# Tuning a nanobody against a DUF465 protein, substitution by substitution

The target is a small protein containing DUF465, a domain of unknown function. The site is mostly helical, combining a hydrophobic patch with charged and polar neighbours. The binder is a 123-residue nanobody, numbered sequentially along its chain rather than by an antibody scheme.

Target sequence: MKTKDCNKKIKYMFPEYRDLIVQLREENPYFARLFEEHSELDKQISQLELDPVNHINDDIDAIKRKKLKLKDEIYRMLKNSEADPLT

Starting nanobody: QVQLQESGGGLVQAGSSLRLACAATGSISNLLSIGWYRQAPGKQRGMVAIISNIGGLDYADSVKGRFTISRDNAKNTVYLQMNSLKPEDTATYYCHALLIRRRGGRLGIVHYWGQGTQVTVSS

The predicted pose of the binder on its target:
Amino acid sequence: MKTKDCNKKIKYMFPEYRDLIVQLREENPYFARLFEEHSELDKQISQLELDPVNHINDDIDAIKRKKLKLKDEIYRMLKNSEADPLT
Amino acid sequence: QVQLQESGGGLVQAGSSLRLACAATGSISNLLSIGWYRQAPGKQRGMVAIISNIGGLDYADSVKGRFTISRDNAKNTVYLQMNSLKPEDTATYYCHALLIRRRGGRLGIVHYWGQGTQVTVSS
């Protein structure tokens, strides 16, 4: 469940950084933690959306907003490290 | 490229404070992260504190609430404020920076390490 879902891997959301993301997960503890948090939120959303008695869409929306914030943080880290005017 | 120079280590008594500084030559605005690692004799080098290029912070559990990392972009310097030091904090402390470098159409990572500064905490 956790190992093969390509939709859960951030590296497929940012194809231009795919190989870099793999390296950073292995070599940067801060980046690895962000990836873990994103994966955990993704799991939480999937569980809540499968619950047939889900009465609280605002809770799911809050988790989705946090997940998007993490994705944006990851992207900004990558983009800011590449935002050298020479490239 | 980037050179890192640590300062501020020394021998102190338990309960004391120290402030480490890591001065970088070159622009650290292009770093993905910069921070501190430490290595005690017989142990592996481990993360102490990291600050990302967008201001995000992470700390090892063993130092949370006692250590604070901060960054002065104008001086290209990163600080580690270490309060309530314990003998277990005794280690060589290394500044570490991680950059992303483009070579041809590919992005790779580059690591820079300082020389290390010794912190010794006596009981």

All structures and binding effects here are computed, not measured.

At the start, the nanobody's CDR1 loop meets target Leu24, Asn28, Met77 and Ser81. CDR2 covers target Pro29, Tyr30, Arg33 and the helix bearing Glu73, Arg76 and Met77, while CDR3 reaches target residues including Leu20, Glu27 and Glu82. Each variant is built on and compared with the baseline, the best design so far.

## 1. D58H and I109F

Computed binding goes down sharply. In the baseline, binder Asp58 forms a salt bridge with target Arg33, and Ile109 rests on target Leu24 and Glu27. Histidine removes the complementary charge and phenylalanine needs more room. Either could be responsible, but the variant has no reliable pose to inspect.

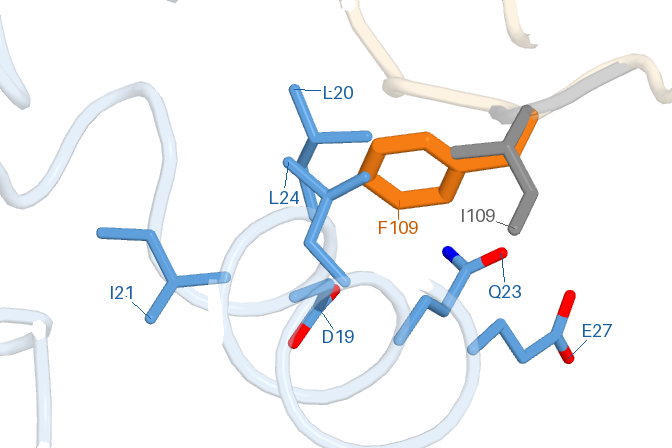
I109F, laid onto the earlier pose near target Leu20, Leu24 and Glu27, with the old side chain gray, the new one orange and target residues blue. Each close-up shows one of several predicted models, with close polar atoms joined by dashes; the text follows the consensus of the predictions, so the two can differ.

## 2. I54K and H111R

This pair is a far poorer predicted binder and cannot be placed with confidence. Binder Ile54 normally lies against target Glu73, Arg76 and Met77, and His111 hydrogen-bonds to target Glu27. Both new positive charges would have an acidic neighbour, but Lys54 would also face Arg76, and arginine may not reproduce the histidine's geometry.

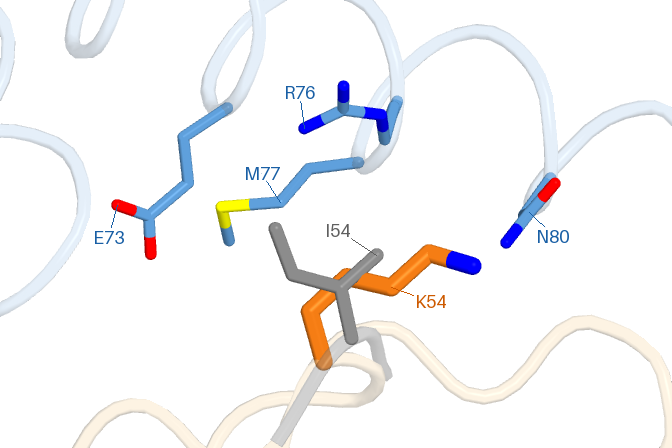
I54K beside target Glu73, Arg76 and Met77.

## 3. L98Y and L107Y

The two tyrosines are predicted to diminish binding greatly, leaving no dependable pose. They replace CDR3 leucines: Leu98 against target Leu24 and Asn28, and Leu107 against target Tyr17, Leu20 and Glu82. A rigid ring with a hydroxyl may be too bulky for either spot.

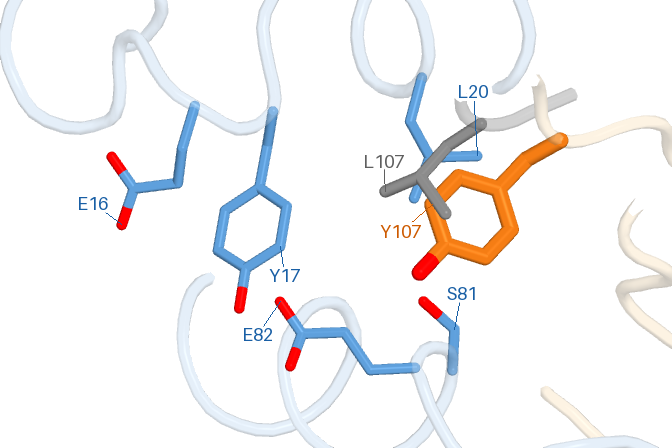
L107Y near target Tyr17, Leu20 and Glu82.

## 4. S52R and G108D

Computed binding falls steeply, and the pose becomes uncertain. Binder Ser52 is tucked against target Tyr30 and Met77, where a long, charged arginine probably lacks room. Gly108 only grazes target Leu20 and Gln23, but aspartate could restrict the loop's backbone.

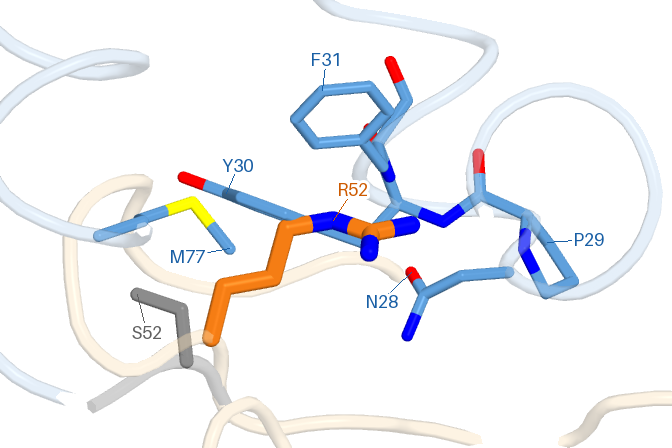
S52R laid onto the earlier pose, near target Tyr30 and Met77.

## 5. S29I

This variant is a poorer predicted binder. Binder Ser29 brushes target Asn80, whereas isoleucine leans on target Asp84, and binder Leu98 loses touch with target Leu24. A hydrophobic side chain probably gains little beside a carboxylate, which prefers water.

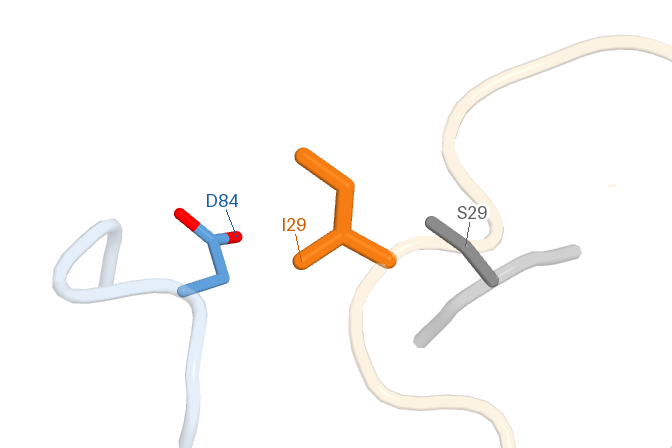
S29I beside target Asp84, with the old binder laid onto the new pose.

## 6. S33R and G108R

Computed binding goes down heavily, with no trustworthy pose. Binder Ser33 makes a hydrogen bond to target Asn28 that the much longer arginine is unlikely to preserve. Gly108, at the edge of the interface, loses its flexibility at the same time, so the blame cannot be assigned.

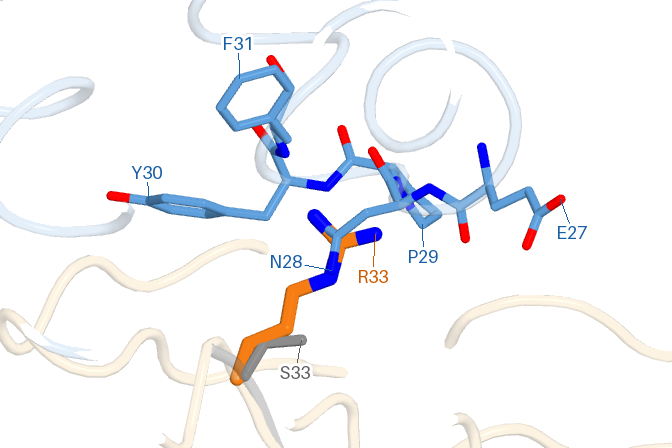
S33R laid onto the earlier pose, near target Glu27, Asn28 and Pro29.

## 7. I100V

Removing one carbon is predicted to boost binding. Like isoleucine, binder Val100 sits against target Leu20 and Ser81. Elsewhere, the backbone of binder Ile109 gains a hydrogen bond to target Gln23, while binder Leu98 and Ile109 come off target Leu24, and binder Asp58 packs less against target Arg33. The smaller side chain may let CDR3 settle differently, though the contacts alone do not explain the gain. I100V joins the baseline.

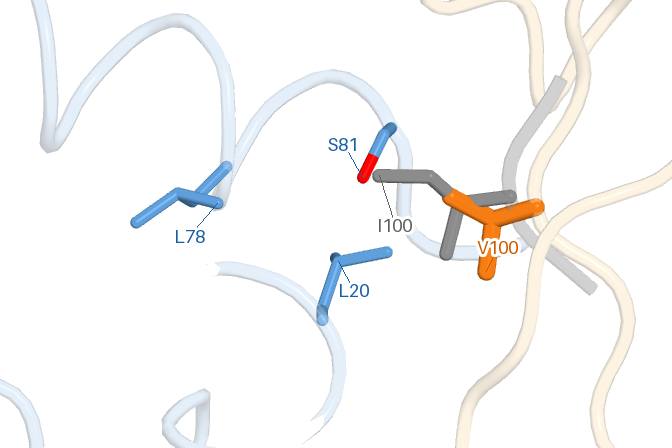
I100V among target Leu20, Leu78 and Ser81.

## 8. S52A

Computed binding stays about level. Binder Ala52 touches target Tyr30 and Met77 just as serine does, suggesting that the hydroxyl contributes little and another small residue can serve. The baseline keeps serine.

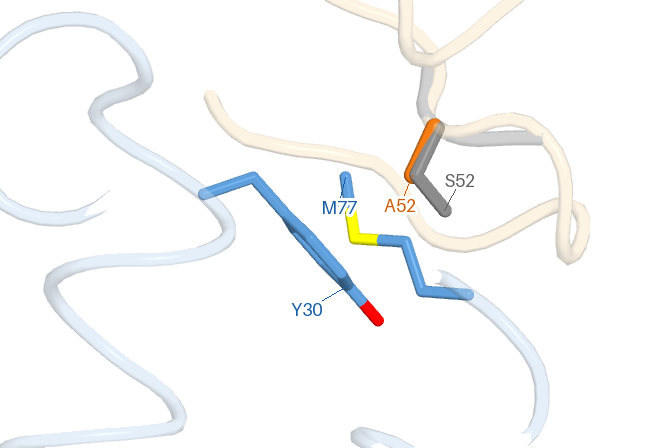
S52A next to target Tyr30 and Met77.

## 9. G56S and I109L

Predicted binding is essentially unchanged. Binder position 56 remains peripheral, skimming target Tyr30 and now Glu73. Leu109 keeps isoleucine's contacts with target Gln23 and Glu27 and adds Leu20 and Leu24. Binder Leu32 and Leu98 reach target Phe31, and His111 regains its bond to target Glu27. However, binder Ser33 loses its bond to target Asn28, and Met47 and Ile50 leave target Pro29. Gains and losses may cancel, and neither substitution is kept.

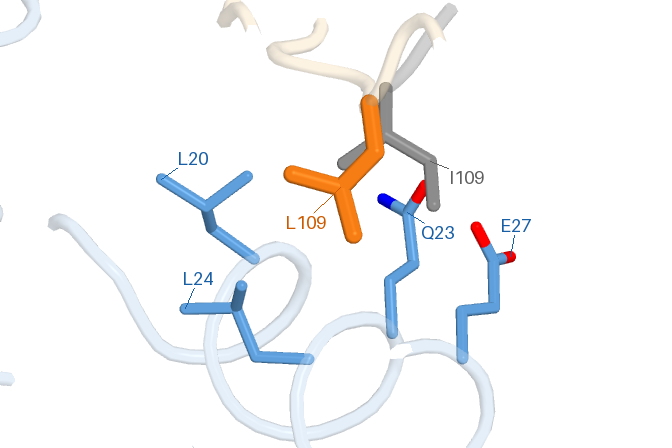
I109L against target Leu20, Gln23, Leu24 and Glu27.

## 10. L32F and I109P

Computed binding goes up. Binder Phe32 keeps leucine's contacts with target Leu24, Met77 and Ser81 and extends to Asn28 and Phe31, plausibly filling the hydrophobic patch more completely. Pro109 still rests on target Gln23 and Glu27 and may stiffen CDR3, although proline has no backbone NH to donate.

Backbone hydrogen bonds from binder positions 107 and 109 to target Gln23 disappear, as does that of binder Leu57 to target Arg33. Meanwhile, binder Leu98 returns to target Leu24, and His111 bonds to target Glu27. Both substitutions enter the baseline, their separate contributions unknown.

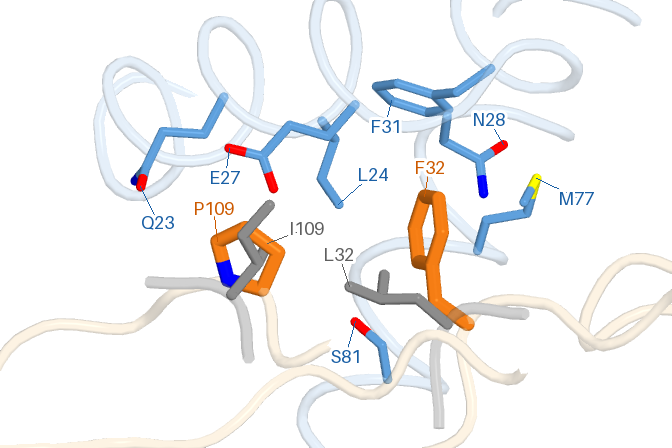
L32F and I109P with target Gln23, Leu24, Glu27, Phe31 and Met77.

## 11. F32Y and S33L

Together these are predicted to diminish binding severely, and no convincing pose emerges. Tyrosine would bring a hydroxyl into the largely hydrophobic surroundings of binder Phe32. Leucine adds bulk next door and cannot make Ser33's side-chain hydrogen bond to target Asn28.

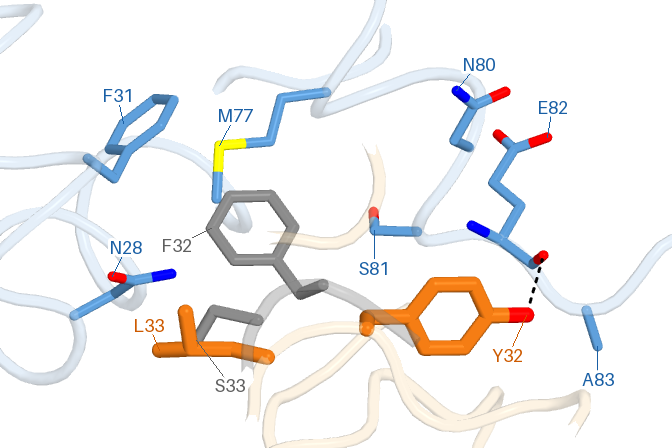
F32Y and S33L near target Asn28, Phe31, Met77 and Ser81.

## 12. F32E and V100I

The result is a much poorer predicted binder. Binder Glu32 hydrogen-bonds to target Asn28 and Ser81 and still touches Leu24, but gives up Phe31 and Met77. Ile100 meets the same target residues as valine, while undoing an earlier gain. Two backbone hydrogen bonds appear elsewhere, but binder Ser33 lets go of target Asn28, Ile50 of Tyr30 and Leu98 of Leu24. The new polar contacts probably cannot repay the cost of placing a charge in a hydrophobic patch.

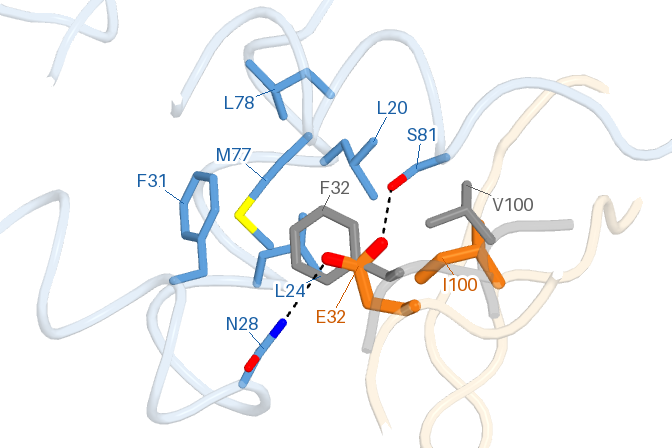
F32E and V100I among target Leu20, Leu24, Asn28, Phe31 and Ser81.

## 13. I50F and I54R

Computed binding drops a long way. Binder Phe50 retains target Tyr30 but loses isoleucine's contact with Pro29. Arg54 keeps the neighbours of Ile54 and forms a salt bridge with target Glu73, yet also comes close to target Arg76. Repulsion may offset that attraction, and the ring at 50 may fit poorly.

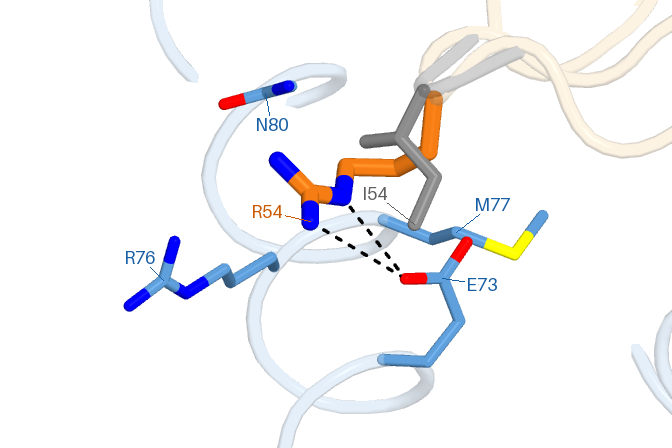
I54R with target Glu73, Arg76 and Met77.

## 14. N30G and L107R

This combination is a better predicted binder. Binder Asn30 lightly touches target Ser81, Glu82, Ala83 and Pro85, while glycine skims only Ser81. Position 107 trades leucine's contact with target Leu20 for arginine's with Glu82. A positive charge should suit that acidic neighbour, though no salt bridge is seen, and glycine may relax CDR1. Neither effect is isolated, and the baseline takes both substitutions.

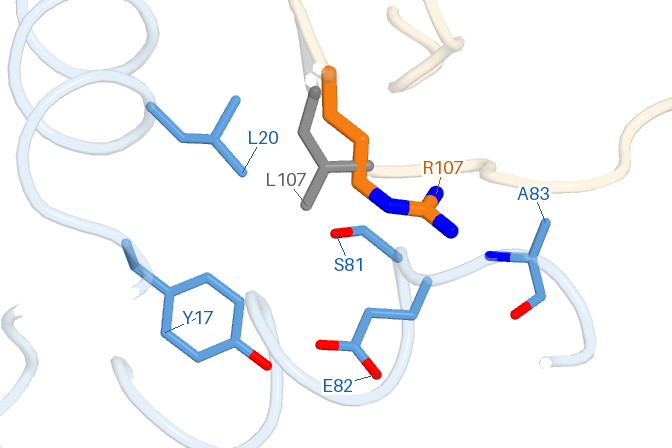
L107R near target Leu20, Ser81 and Glu82.

## 15. L31G

Computed binding goes down drastically, and the pose is no longer reliable. Binder Leu31 makes only glancing contact with target Asn80 and Ser81, too little to explain the loss. It may instead support the shape of CDR1, which could become too loose with glycines at both 30 and 31.

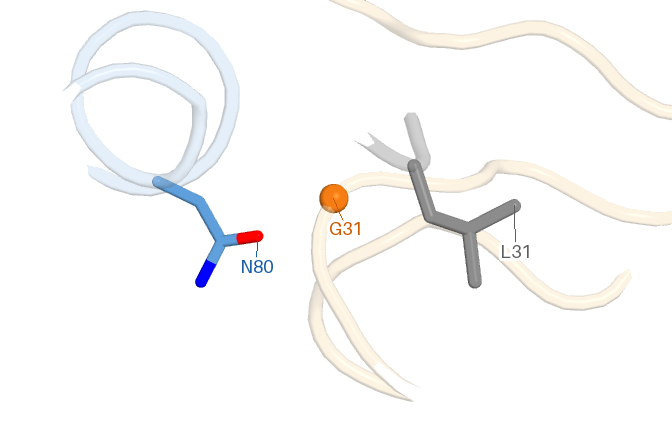
L31G near target Asn80.

## 16. S52F and I54L

These substitutions are predicted to diminish binding markedly, with no clear pose. Phenylalanine probably overfills the space that binder Ser52 occupies against target Tyr30 and Met77. Leucine is a milder change, but its different branching could disturb the fit of Ile54 along target Glu73, Arg76, Met77 and Asn80.

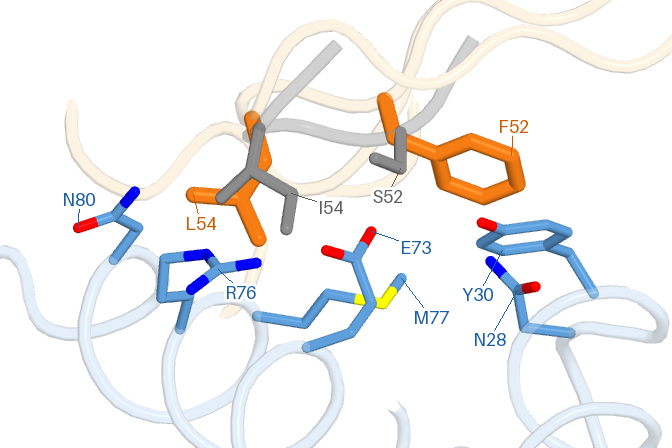
S52F and I54L near target Tyr30, Glu73, Arg76 and Met77.

## 17. N53R

Computed binding goes down. Binder Asn53 lies against target Met77 and hydrogen-bonds to its backbone. Arginine still touches Met77 but reaches on to target Asn80, bonding to that backbone instead. The shorter side chain may make a better-placed bond and give up less freedom in doing so.

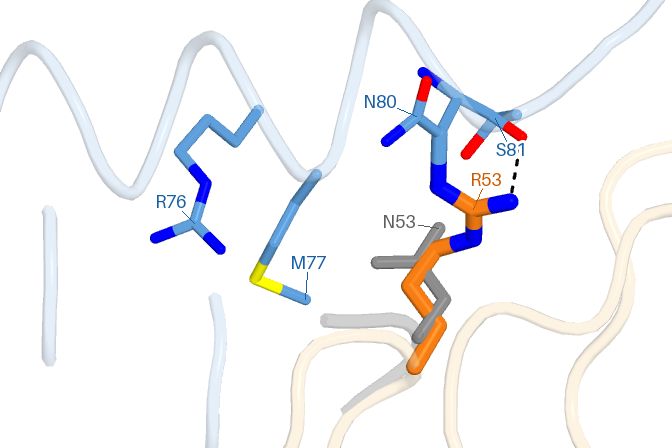
N53R beside target Met77 and Asn80.

## 18. G108L and P109K

This variant is a far poorer predicted binder. Binder Leu108 finds no consistent partner, where glycine grazes target Leu20 and Gln23. Lys109 keeps proline's contacts and adds a salt bridge to target Glu27, which binder Leu98 no longer touches. Binder Arg102 bridges to target Glu82, and Arg107 reaches target Leu20 and the Glu16 backbone. These additions do not explain the decline; replacing both glycine and proline may cost CDR3 its preferred shape.

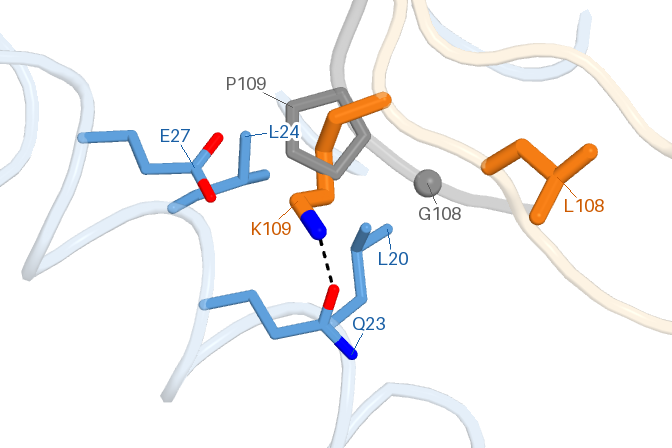
G108L and P109K near target Leu20, Gln23 and Glu27.

## The resulting design

The best design is variant 14, carrying N30G, L32F, I100V, L107R and I109P. It is a far better predicted binder than the starting nanobody, with a confidently modelled interface.

Final nanobody: QVQLQESGGGLVQAGSSLRLACAATGSISGLFSIGWYRQAPGKQRGMVAIISNIGGLDYADSVKGRFTISRDNAKNTVYLQMNSLKPEDTATYYCHALLVRRRGGRRGPVHYWGQGTQVTVSS

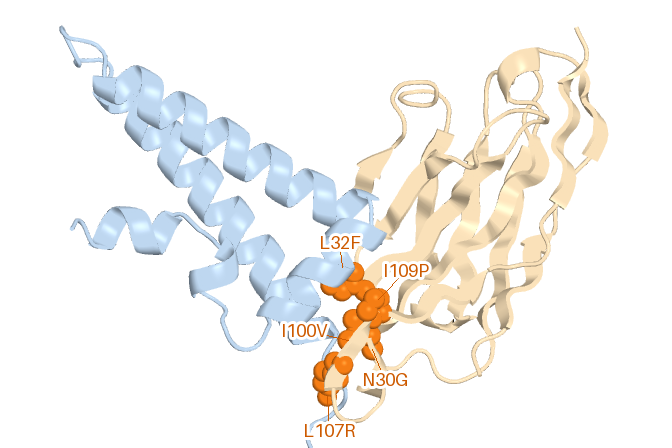
The whole final complex, with the target pale blue, the binder pale orange and side chains that differ from the start as orange spheres.

## What this target wants from a binder

The predictions favor close hydrophobic packing supported by short polar contacts. Binder Phe32 covers target Leu24, Phe31 and Met77, while a compact valine at 100 suits target Leu20 and Ser81. Binder Ile50 rests on target Pro29 and Tyr30, Ile54 on the helix around Met77, and Leu98 on Glu27 and Asn28. Position 52 appears to need a small residue, either serine or alanine.

The favored polar pairings are binder Ser33 with target Asn28, Asn53 with the Met77 backbone, Asp58 with Arg33, and His111 with Glu27. Binder Arg107 beside target Glu82, Pro109 against target Gln23 and Glu27, and Gly30 are also favored, though each arrives as half of a pair.

The predictions argue against removing Leu31, lengthening Asn53 to arginine or placing isoleucine at 29. More tentatively, since the evidence comes from paired substitutions, they disfavor polar groups at 32, bulk at 33 or 52, positive charge at 54 and replacing Gly108. An extra salt bridge is not enough by itself: variants that gain one at 54 or 109 still lose computed binding.